# Tuning a helical minibinder against a Paenibacillus acyl carrier protein

The target was an acyl carrier protein from an unclassified Paenibacillus. Its site was a mostly helical surface, with a hydrophobic patch bordered by acidic side chains. All structures and outcomes here were computed, and none was measured in an experiment.

Target sequence: MDHNKIDSVLKPILLEVMREGTNIDEIREDTDLINDLALDSILIVNLFAELEEEFRISIRAKDLEQPILKEYRYLKQFVMEKISDDDGMAD

Starting binder, 64 residues in three helices: PSRIERLLELEIMLIKFMLKNKNVEEAERHYNAVKRIAKEMGLEEELKEFEKEAEEAFEEARKQ

The two are predicted to dock like this:
């Protein structure tokens, strides 16, 4: 999945998880998902579940050791790496 | 697993991560929030296993 196509899937998922009407234009490469978008722990779990279902990936405890919510580009890179990892055991 | 079952698994994962990082108060607030939301959704049966796993994680963290 190329870079532009992943934005077209990932950004709507983020917007759907957020309770407020956040504009898609507020999600930039360096957007801090926790502080800029006010993503709390309940919304984080909802986001993870949506990502697992959409991309058929599995989020593990060790993945949380990386700052994947610190910036949008880190979350995007994480999803792309998980897709290409093709674990096969995840779902 | 069903979406509800997977969501509760992810909740346990996040609680354990918070406890590993010594964020005990945050883990407790999250745990209580999950229980409240699940009860509002009528998920009392699913909560039983979640509560058992979460309480074990809190007990284990107190030993560390």
């Amino acid at each position: 999945m190329d870079h532009n196509k992943i934005d077209s899937v990932l950004k709507p998922i983020l917007l759907e998880v957020m309770r407020e009407g956040t504009n898609i234009d507020e999600i930039r490469e360096d957007t801090d998902l926790i502080n800029d978008l006010a993503l709390d722990s309940i919304l984080i779990v909802n986001l993870f579940a949506e990502l697992e279902e959409e991309f058929r990936i599995s989020i593990r405890a060790k993945d949380l050791e990386q700052p994947i919510l610190k910036e949008y580009r880190y979350l995007k890179q994480f999803v792309m790496e998980k897709i290409s990892d093709d674990d096969g055991m995840a779902d | 697993p069903s979406r509800i079952e997977r969501l509760l698994e992810l909740e346990i994962m996040l609680i354990k991560f918070m406890l590993k990082n010594k964020n005990v108060e945050e883990a407790e607030r999250h745990y209580n929030a999950v229980k409240r939301i699940a009860k509002e959704m009528g998920l009392e049966e699913e909560l039983k296993e979640f509560e058992k796993e979460a309480e074990e994680a809190f007990e284990e963290a107190r030993k560390q």

Initially, binder helix 1 laid Leu10, Glu11, Met13, Leu14 and Phe17 across a patch that included target Val45, Phe48, Ala49, Ile59 and Leu64. Binder Arg3, Arg6 and Lys20 paired with the surrounding glutamates, while His30 on helix 2 met target Ser41 and Ile42. Each step below modified the baseline, meaning the best design up to that point.

## 1. L43A and K48R

Predicted binding was sharply reduced. Neither binder Leu43, in a loop, nor Lys48, on helix 3, had touched the target consistently, yet the variant could not be placed on it reliably. The contacts did not explain this.

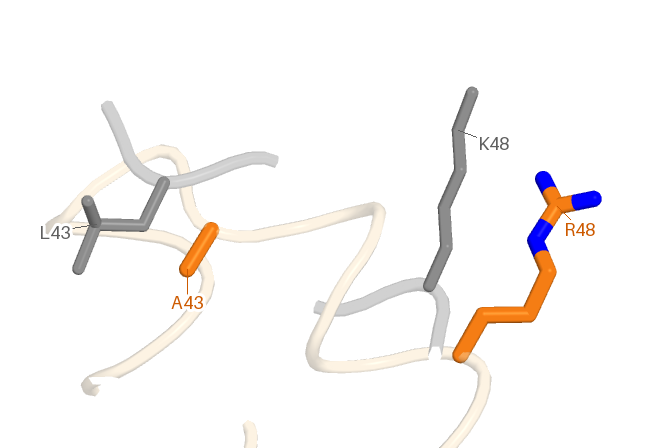
Binder substitutions L43A and K48R, with old side chains gray and new ones orange; target residues, blue in close-ups, are too distant to appear here. Throughout, dashed lines are the polar contacts of just the one model drawn; a bond that most other predictions lack is treated as absent in the text.

## 2. L14N and F17L

The modelled interface deteriorated badly. On helix 1, binder Leu14 had rested against target Ser41 and Val45, and Phe17 against target Leu64. No dependable binding mode remained. A polar asparagine probably suited the hydrophobic patch poorly, although losing the aromatic ring may also have mattered.

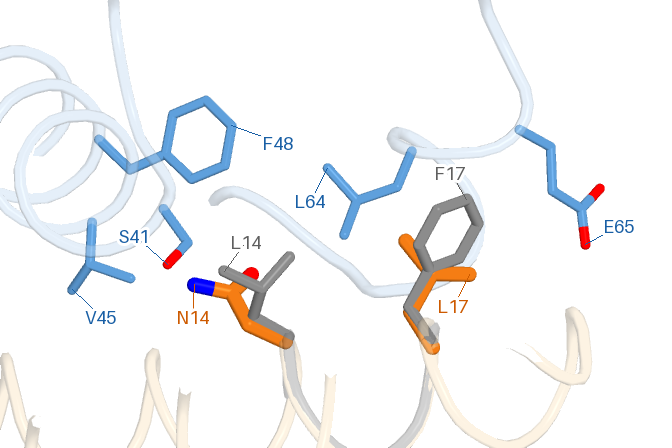
L14N and F17L superimposed on the baseline pose, with target Ser41, Val45, Phe48 and Leu64.

## 3. L14V and N21Q

Predicted binding was essentially unchanged, so the baseline stayed. Binder Val14 kept the leucine's contacts with target Ser41 and Val45 and added Phe48, while position 21, further along helix 1, made no lasting contact either way. Binder Met18 and Glu26 picked up target Ser41, but Leu10 left target Val45, and the salt bridges to target Glu50 and Glu65 disappeared. Gains and losses may have cancelled.

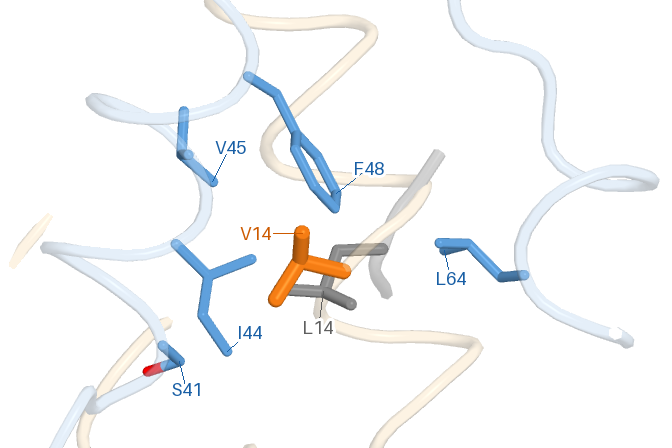
L14V beside target Ser41, Val45 and Phe48.

## 4. L7S and H30F

This pair was computed to be strongly unfavorable. Binder His30 had hydrogen-bonded to target Ser41 and leaned on Ile42, whereas Leu7 on helix 1 only grazed target Val45, Asn46 and Ala49. Phenylalanine cannot make that hydrogen bond, and serine offers little hydrophobic surface. Either could explain why the variant's placement became uncertain.

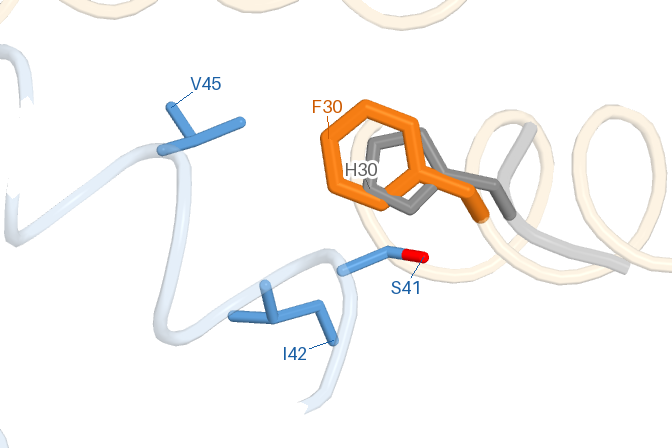
H30F near target Ser41, Ile42 and Val45.

## 5. E11K and F17M

Predicted binding fell steeply. Binder Glu11 had lain against target Val45, and Phe17 against target Leu64, but the variant gave no trustworthy complex. Lysine may have fitted poorly beside the valine despite the target's overall acidity, or flexible methionine may have been a poor substitute for the ring.

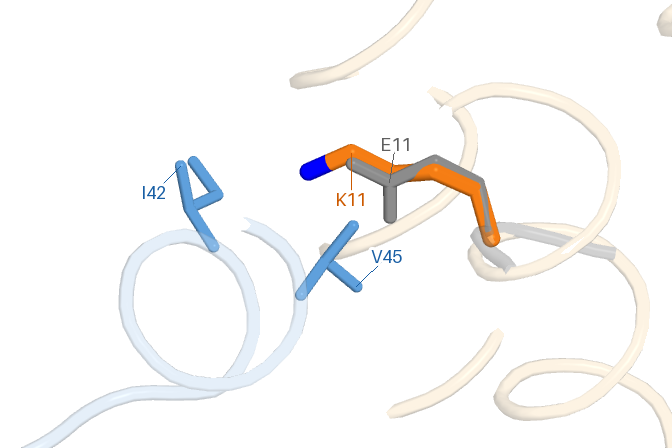
E11K beside target Ile42 and Val45.

## 6. L7F and V34P

The modelled interface deteriorated severely. Binder Leu7 had only skimmed the target, as had Val34 on helix 2 near target Ile42, and the variant had no well-defined position. Proline lacks the backbone NH that a helix uses for hydrogen bonding, so a distorted helix 2 was plausible, as was crowding by phenylalanine.

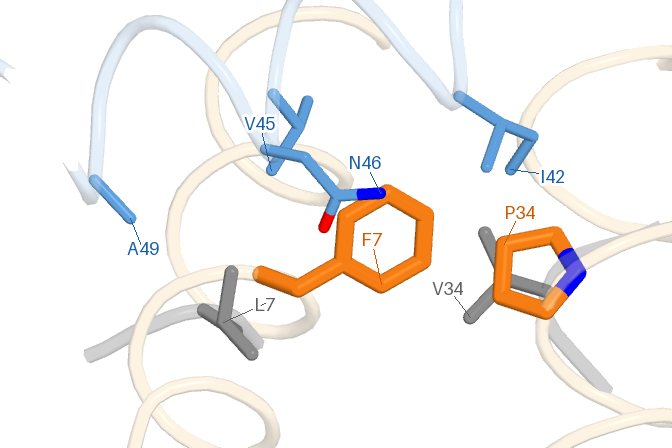
L7F and V34P overlaid on the baseline pose, with target Ile42, Val45, Asn46 and Ala49.

## 7. M18L and K63R

These substitutions were computed to be unfavorable. Binder Met18 on helix 1 had just brushed target Ser41, and Lys63 on helix 3 had no persistent contact. Such slight involvement did not account for the loss of a reliable binding mode.

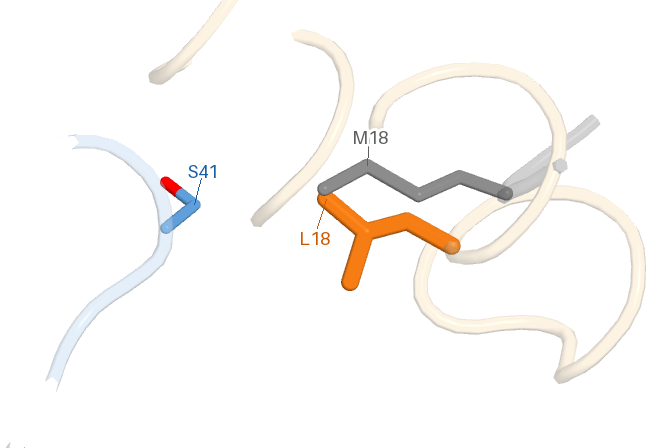
M18L near target Ser41.

## 8. E11H and N21Q

Predicted binding was greatly improved, and both substitutions entered the baseline. Binder His11 sat against target Val45 as the glutamate had, and Gln21 stayed off the interface. On helix 2, binder Glu26 gained a hydrogen bond to target Ser41, and Arg29 a salt bridge to target Asp40. Binder Arg3 also reached target Ala49, while Leu14 lost target Ser41.

N21Q had also appeared in the neutral step 3, which made E11H the likelier cause, though it was never tested alone. A largely neutral ring may suit a hydrophobic spot on an acidic protein better than a carboxylate does.

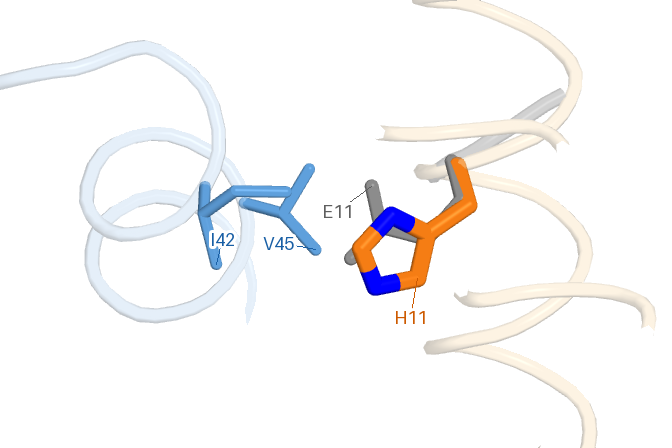
E11H beside target Ile42 and Val45.

## 9. R3E and E26T

Against the new baseline, predicted binding was heavily reduced. Binder Arg3, early in helix 1, had formed salt bridges with target Glu50 and Glu53, and Glu26 had hydrogen-bonded to target Ser41. The variant found no convincing orientation. Reversing the charge probably introduced repulsion, and threonine may have been too short to reach the serine.

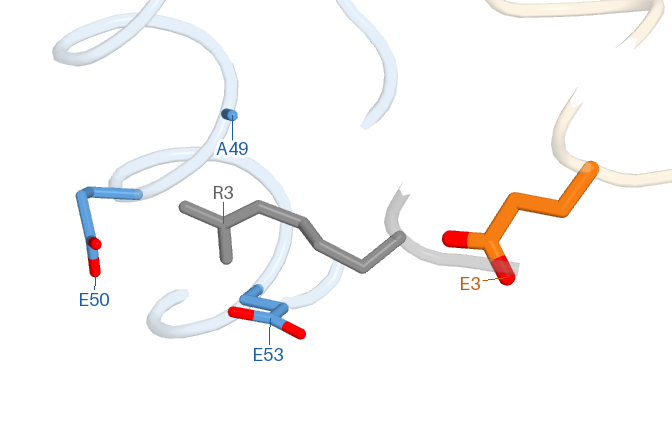
R3E superimposed on the baseline pose, with target Ala49, Glu50 and Glu53.

## 10. R3Y and R29E

The combination was computed to be highly unfavorable. It removed the salt bridges from binder Arg3 to target Glu50 and Glu53, along with Arg29, which had paired with target Asp40 and touched Ile42. No reliable complex emerged. Tyrosine cannot supply the positive charge, and a glutamate facing Asp40 would probably be repelled.

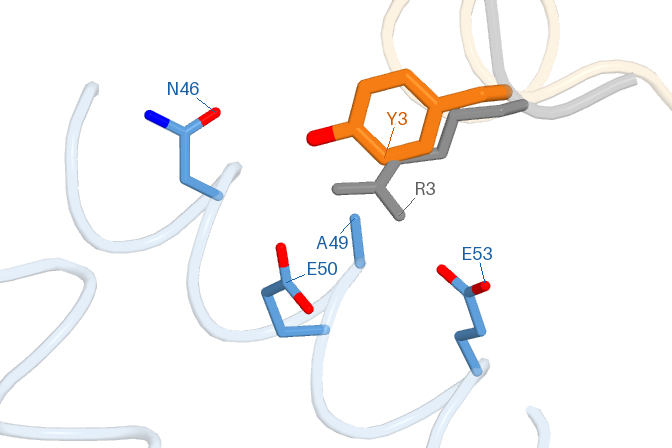
R3Y near target Asn46, Ala49, Glu50 and Glu53.

## 11. R3I and E26Y

The modelled interface deteriorated drastically. With binder Arg3's salt bridges and Glu26's bond to target Ser41 taken away, the binding geometry was unresolved. Acidic, aromatic and aliphatic replacements at position 3 had now all fared poorly, suggesting a need for positive charge, although each came with a second interface substitution.

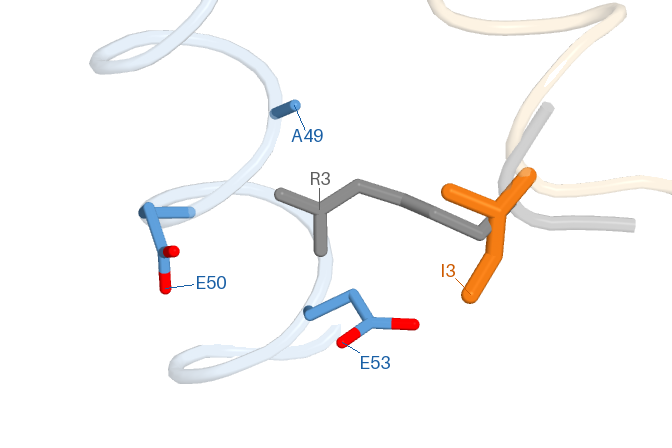
R3I near target Ala49, Glu50 and Glu53.

## 12. A33E and L43A

This step was computed to be favorable, and both substitutions were carried forward. On helix 2, binder Glu33 lightly touched target Ile42, which alanine had not steadily reached. Loop position 43 remained out of contact, and binder Arg6 added packing against target Glu52.

The longer side chain at 33 may have helped cover the isoleucine, but these small changes explained little. L43A had also been part of step 1, so it was evidently not harmful in every setting.

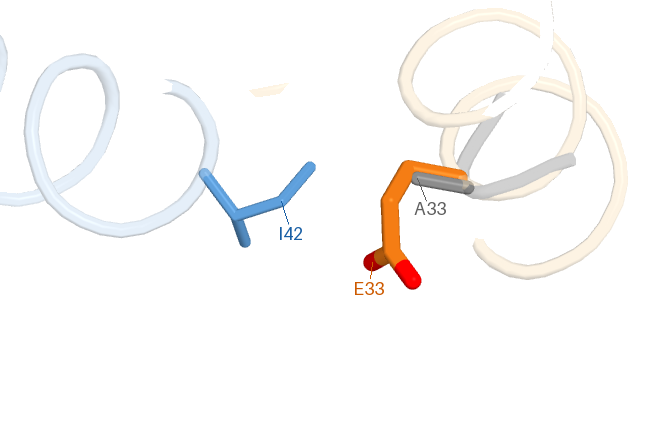
A33E beside target Ile42.

## 13. F17A and E26P

Predicted binding was reduced. Binder Ala17 scarcely reached target Leu64, where phenylalanine had packed, and Pro26 lost the hydrogen bond to target Ser41. Binder Arg29's salt bridge to target Asp40 also went. New contacts from binder Glu33 and Ile37 to target Ile42 apparently did not compensate, and proline may have disturbed helix 2.

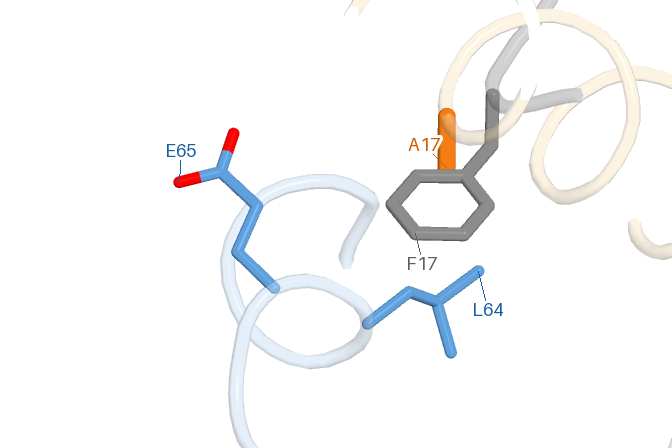
F17A near target Leu64 and Glu65.

## 14. R6M and L10Q

A large drop in predicted binding followed. Binder Arg6 had held both the target Glu52 side chain and the Ile59 backbone, while Leu10 covered target Val45, Phe48 and Ala49. The variant could not be positioned with confidence. Methionine cannot reproduce arginine's polar bonds, and glutamine brings an amide to a greasy surface, so both may have contributed.

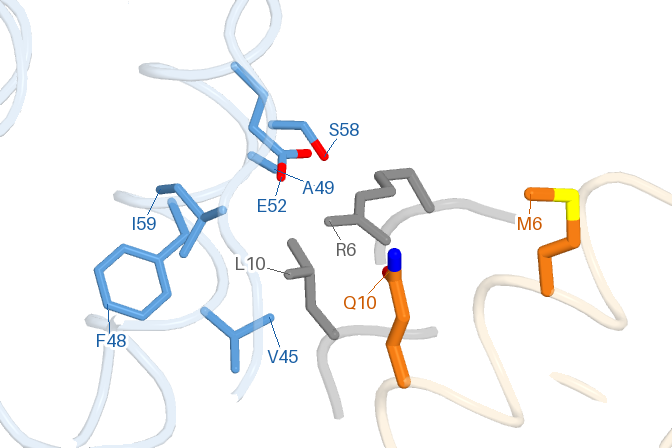
R6M and L10Q overlaid on the baseline pose, with target Val45, Phe48, Ala49, Glu52 and Ile59.

## 15. L10M and L14R

These substitutions were computed to be very unfavorable. Both binder leucines had contacted target Val45 in the middle of the patch, and no clear binding mode survived. Methionine is a fairly conservative replacement, so burying arginine's charge was the more likely problem, though the two were not separated.

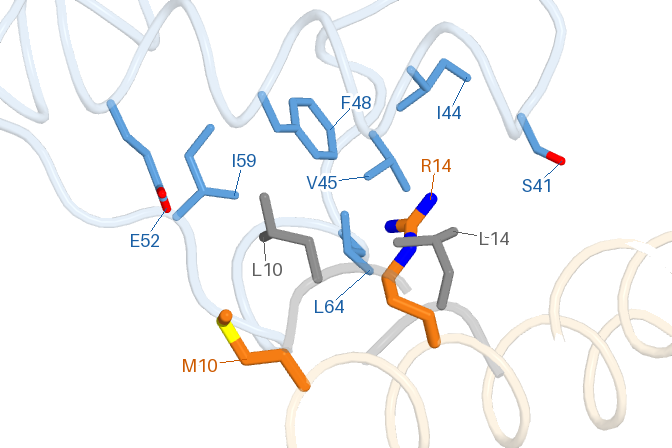
L10M and L14R superimposed on the baseline pose, with target Val45, Phe48, Ile59 and Leu64.

## 16. H11K and E26A

The modelled interface deteriorated greatly. Binder His11 had rested on target Val45, and Glu26 had bonded to target Ser41, which an alanine side chain cannot do. The variant's placement was unreliable. As in step 5, lysine at 11 accompanied a large loss, hinting that positive charge was not what this spot needed.

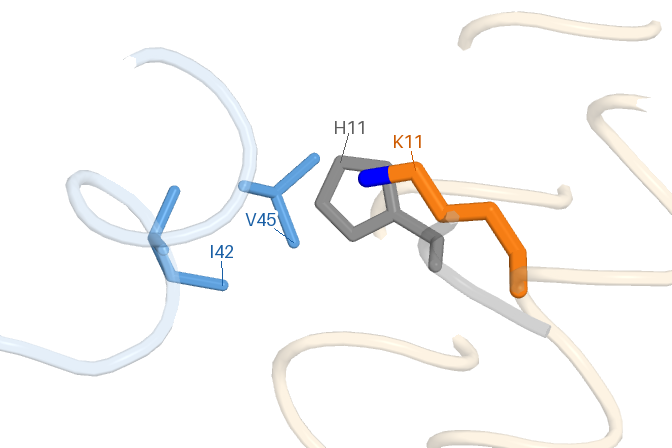
H11K overlaid on the baseline pose, with target Ile42 and Val45.

## 17. L7F and E26D

Predicted binding was much reduced. Binder Phe7 contacted target Val45, whereas leucine had by now settled on Ala49. Binder Asp26, one methylene shorter than glutamate, lost target Ser41, and Arg3 lost its salt bridge to target Glu50. Extra packing appeared around target Ser41 and Ile42, but apparently did not make up for the missing polar bonds.

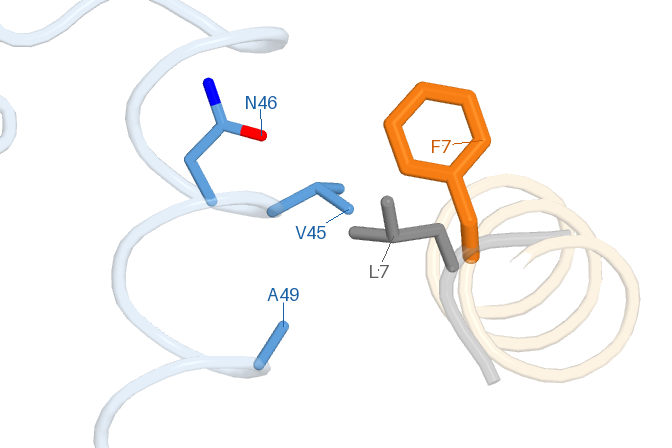
L7F beside target Val45, Asn46 and Ala49.

## 18. R6H and H30M

The pair was computed to be strongly unfavorable. Binder Arg6 had anchored target Glu52 and Ile59, and His30 had engaged target Ser41 and Ile42. Without them, no dependable arrangement was found. Histidine probably lacked the reach and charge needed at 6, while methionine could not readily replace the hydrogen bond at 30.

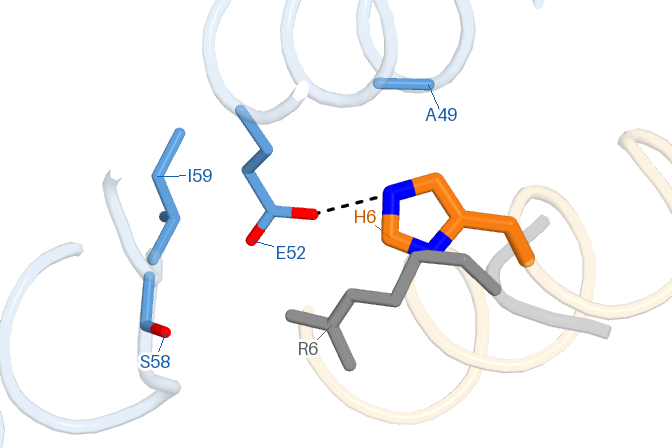
R6H near target Glu52, Ser58 and Ile59.

## 19. L14V and K22G

The modelled interface improved, and both substitutions were kept. Binder Val14 retained the contact with target Val45, while loop position 22 stayed clear of the target. Binder Leu10 traded target Val45 for Glu52, and Glu33 settled onto target Ile42. Binder Arg29 lost its packing on Ile42, as did Arg3 on target Ala49.

L14V had been part of a neutral pair in step 3, so the gain may have reflected the altered background or glycine's flexibility in the loop. The contacts did not decide between these.

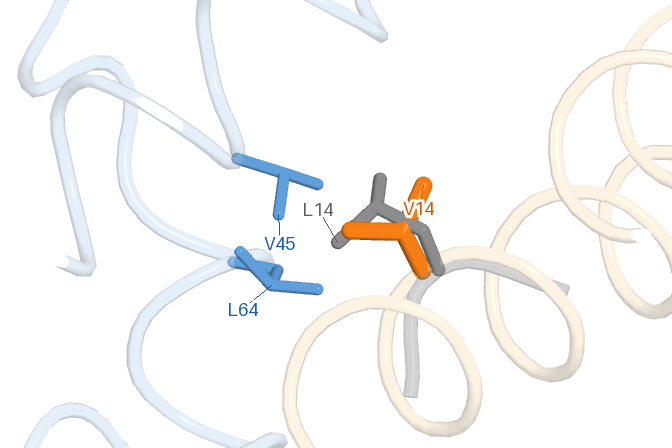
L14V beside target Val45 and Leu64.

## The final design and what this target wants

The best design came from step 19 and carried E11H, L14V, N21Q, K22G, A33E and L43A. Its interface was modelled with confidence, and its predicted binding was far better than at the start.

Final sequence: PSRIERLLELHIMVIKFMLKQGNVEEAERHYNEVKRIAKEMGAEEELKEFEKEAEEAFEEARKQ

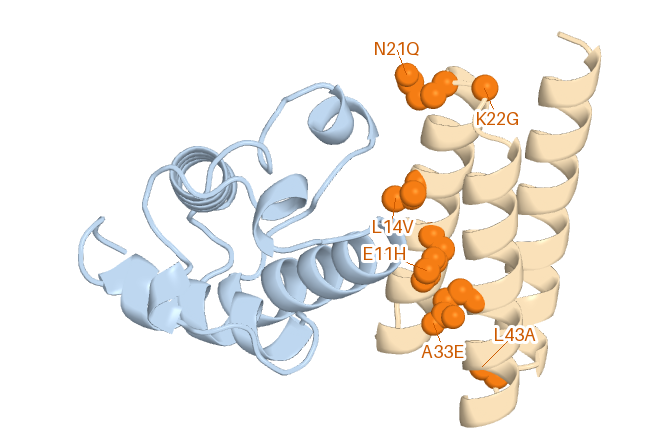
The final complex, with the target pale blue, the binder pale orange and side chains that differ from the start as orange spheres.

The predictions favored a hydrophobic face on binder helix 1, with Leu10, Met13, valine or leucine at 14, and Phe17 covering target Val45, Phe48, Ala49, Ile59 and Leu64. At binder position 11, designs with histidine did best. At the acidic rim, the favored designs paired binder Arg3, Arg6 and Arg29 with target Glu50, Glu52 and Asp40, respectively. On helix 2, they used binder Glu26 and His30 to hydrogen-bond to target Ser41, with His30 and Glu33 covering target Ile42.

The predictions argued against polar or charged residues at binder positions 10 and 14, lysine at 11, smaller side chains at 17, serine or phenylalanine at 7, and proline in helix 2. Replacing the rim arginines or either partner of target Ser41 also went with predicted losses. Because the substitutions always came in pairs, these preferences for individual positions remain inferences.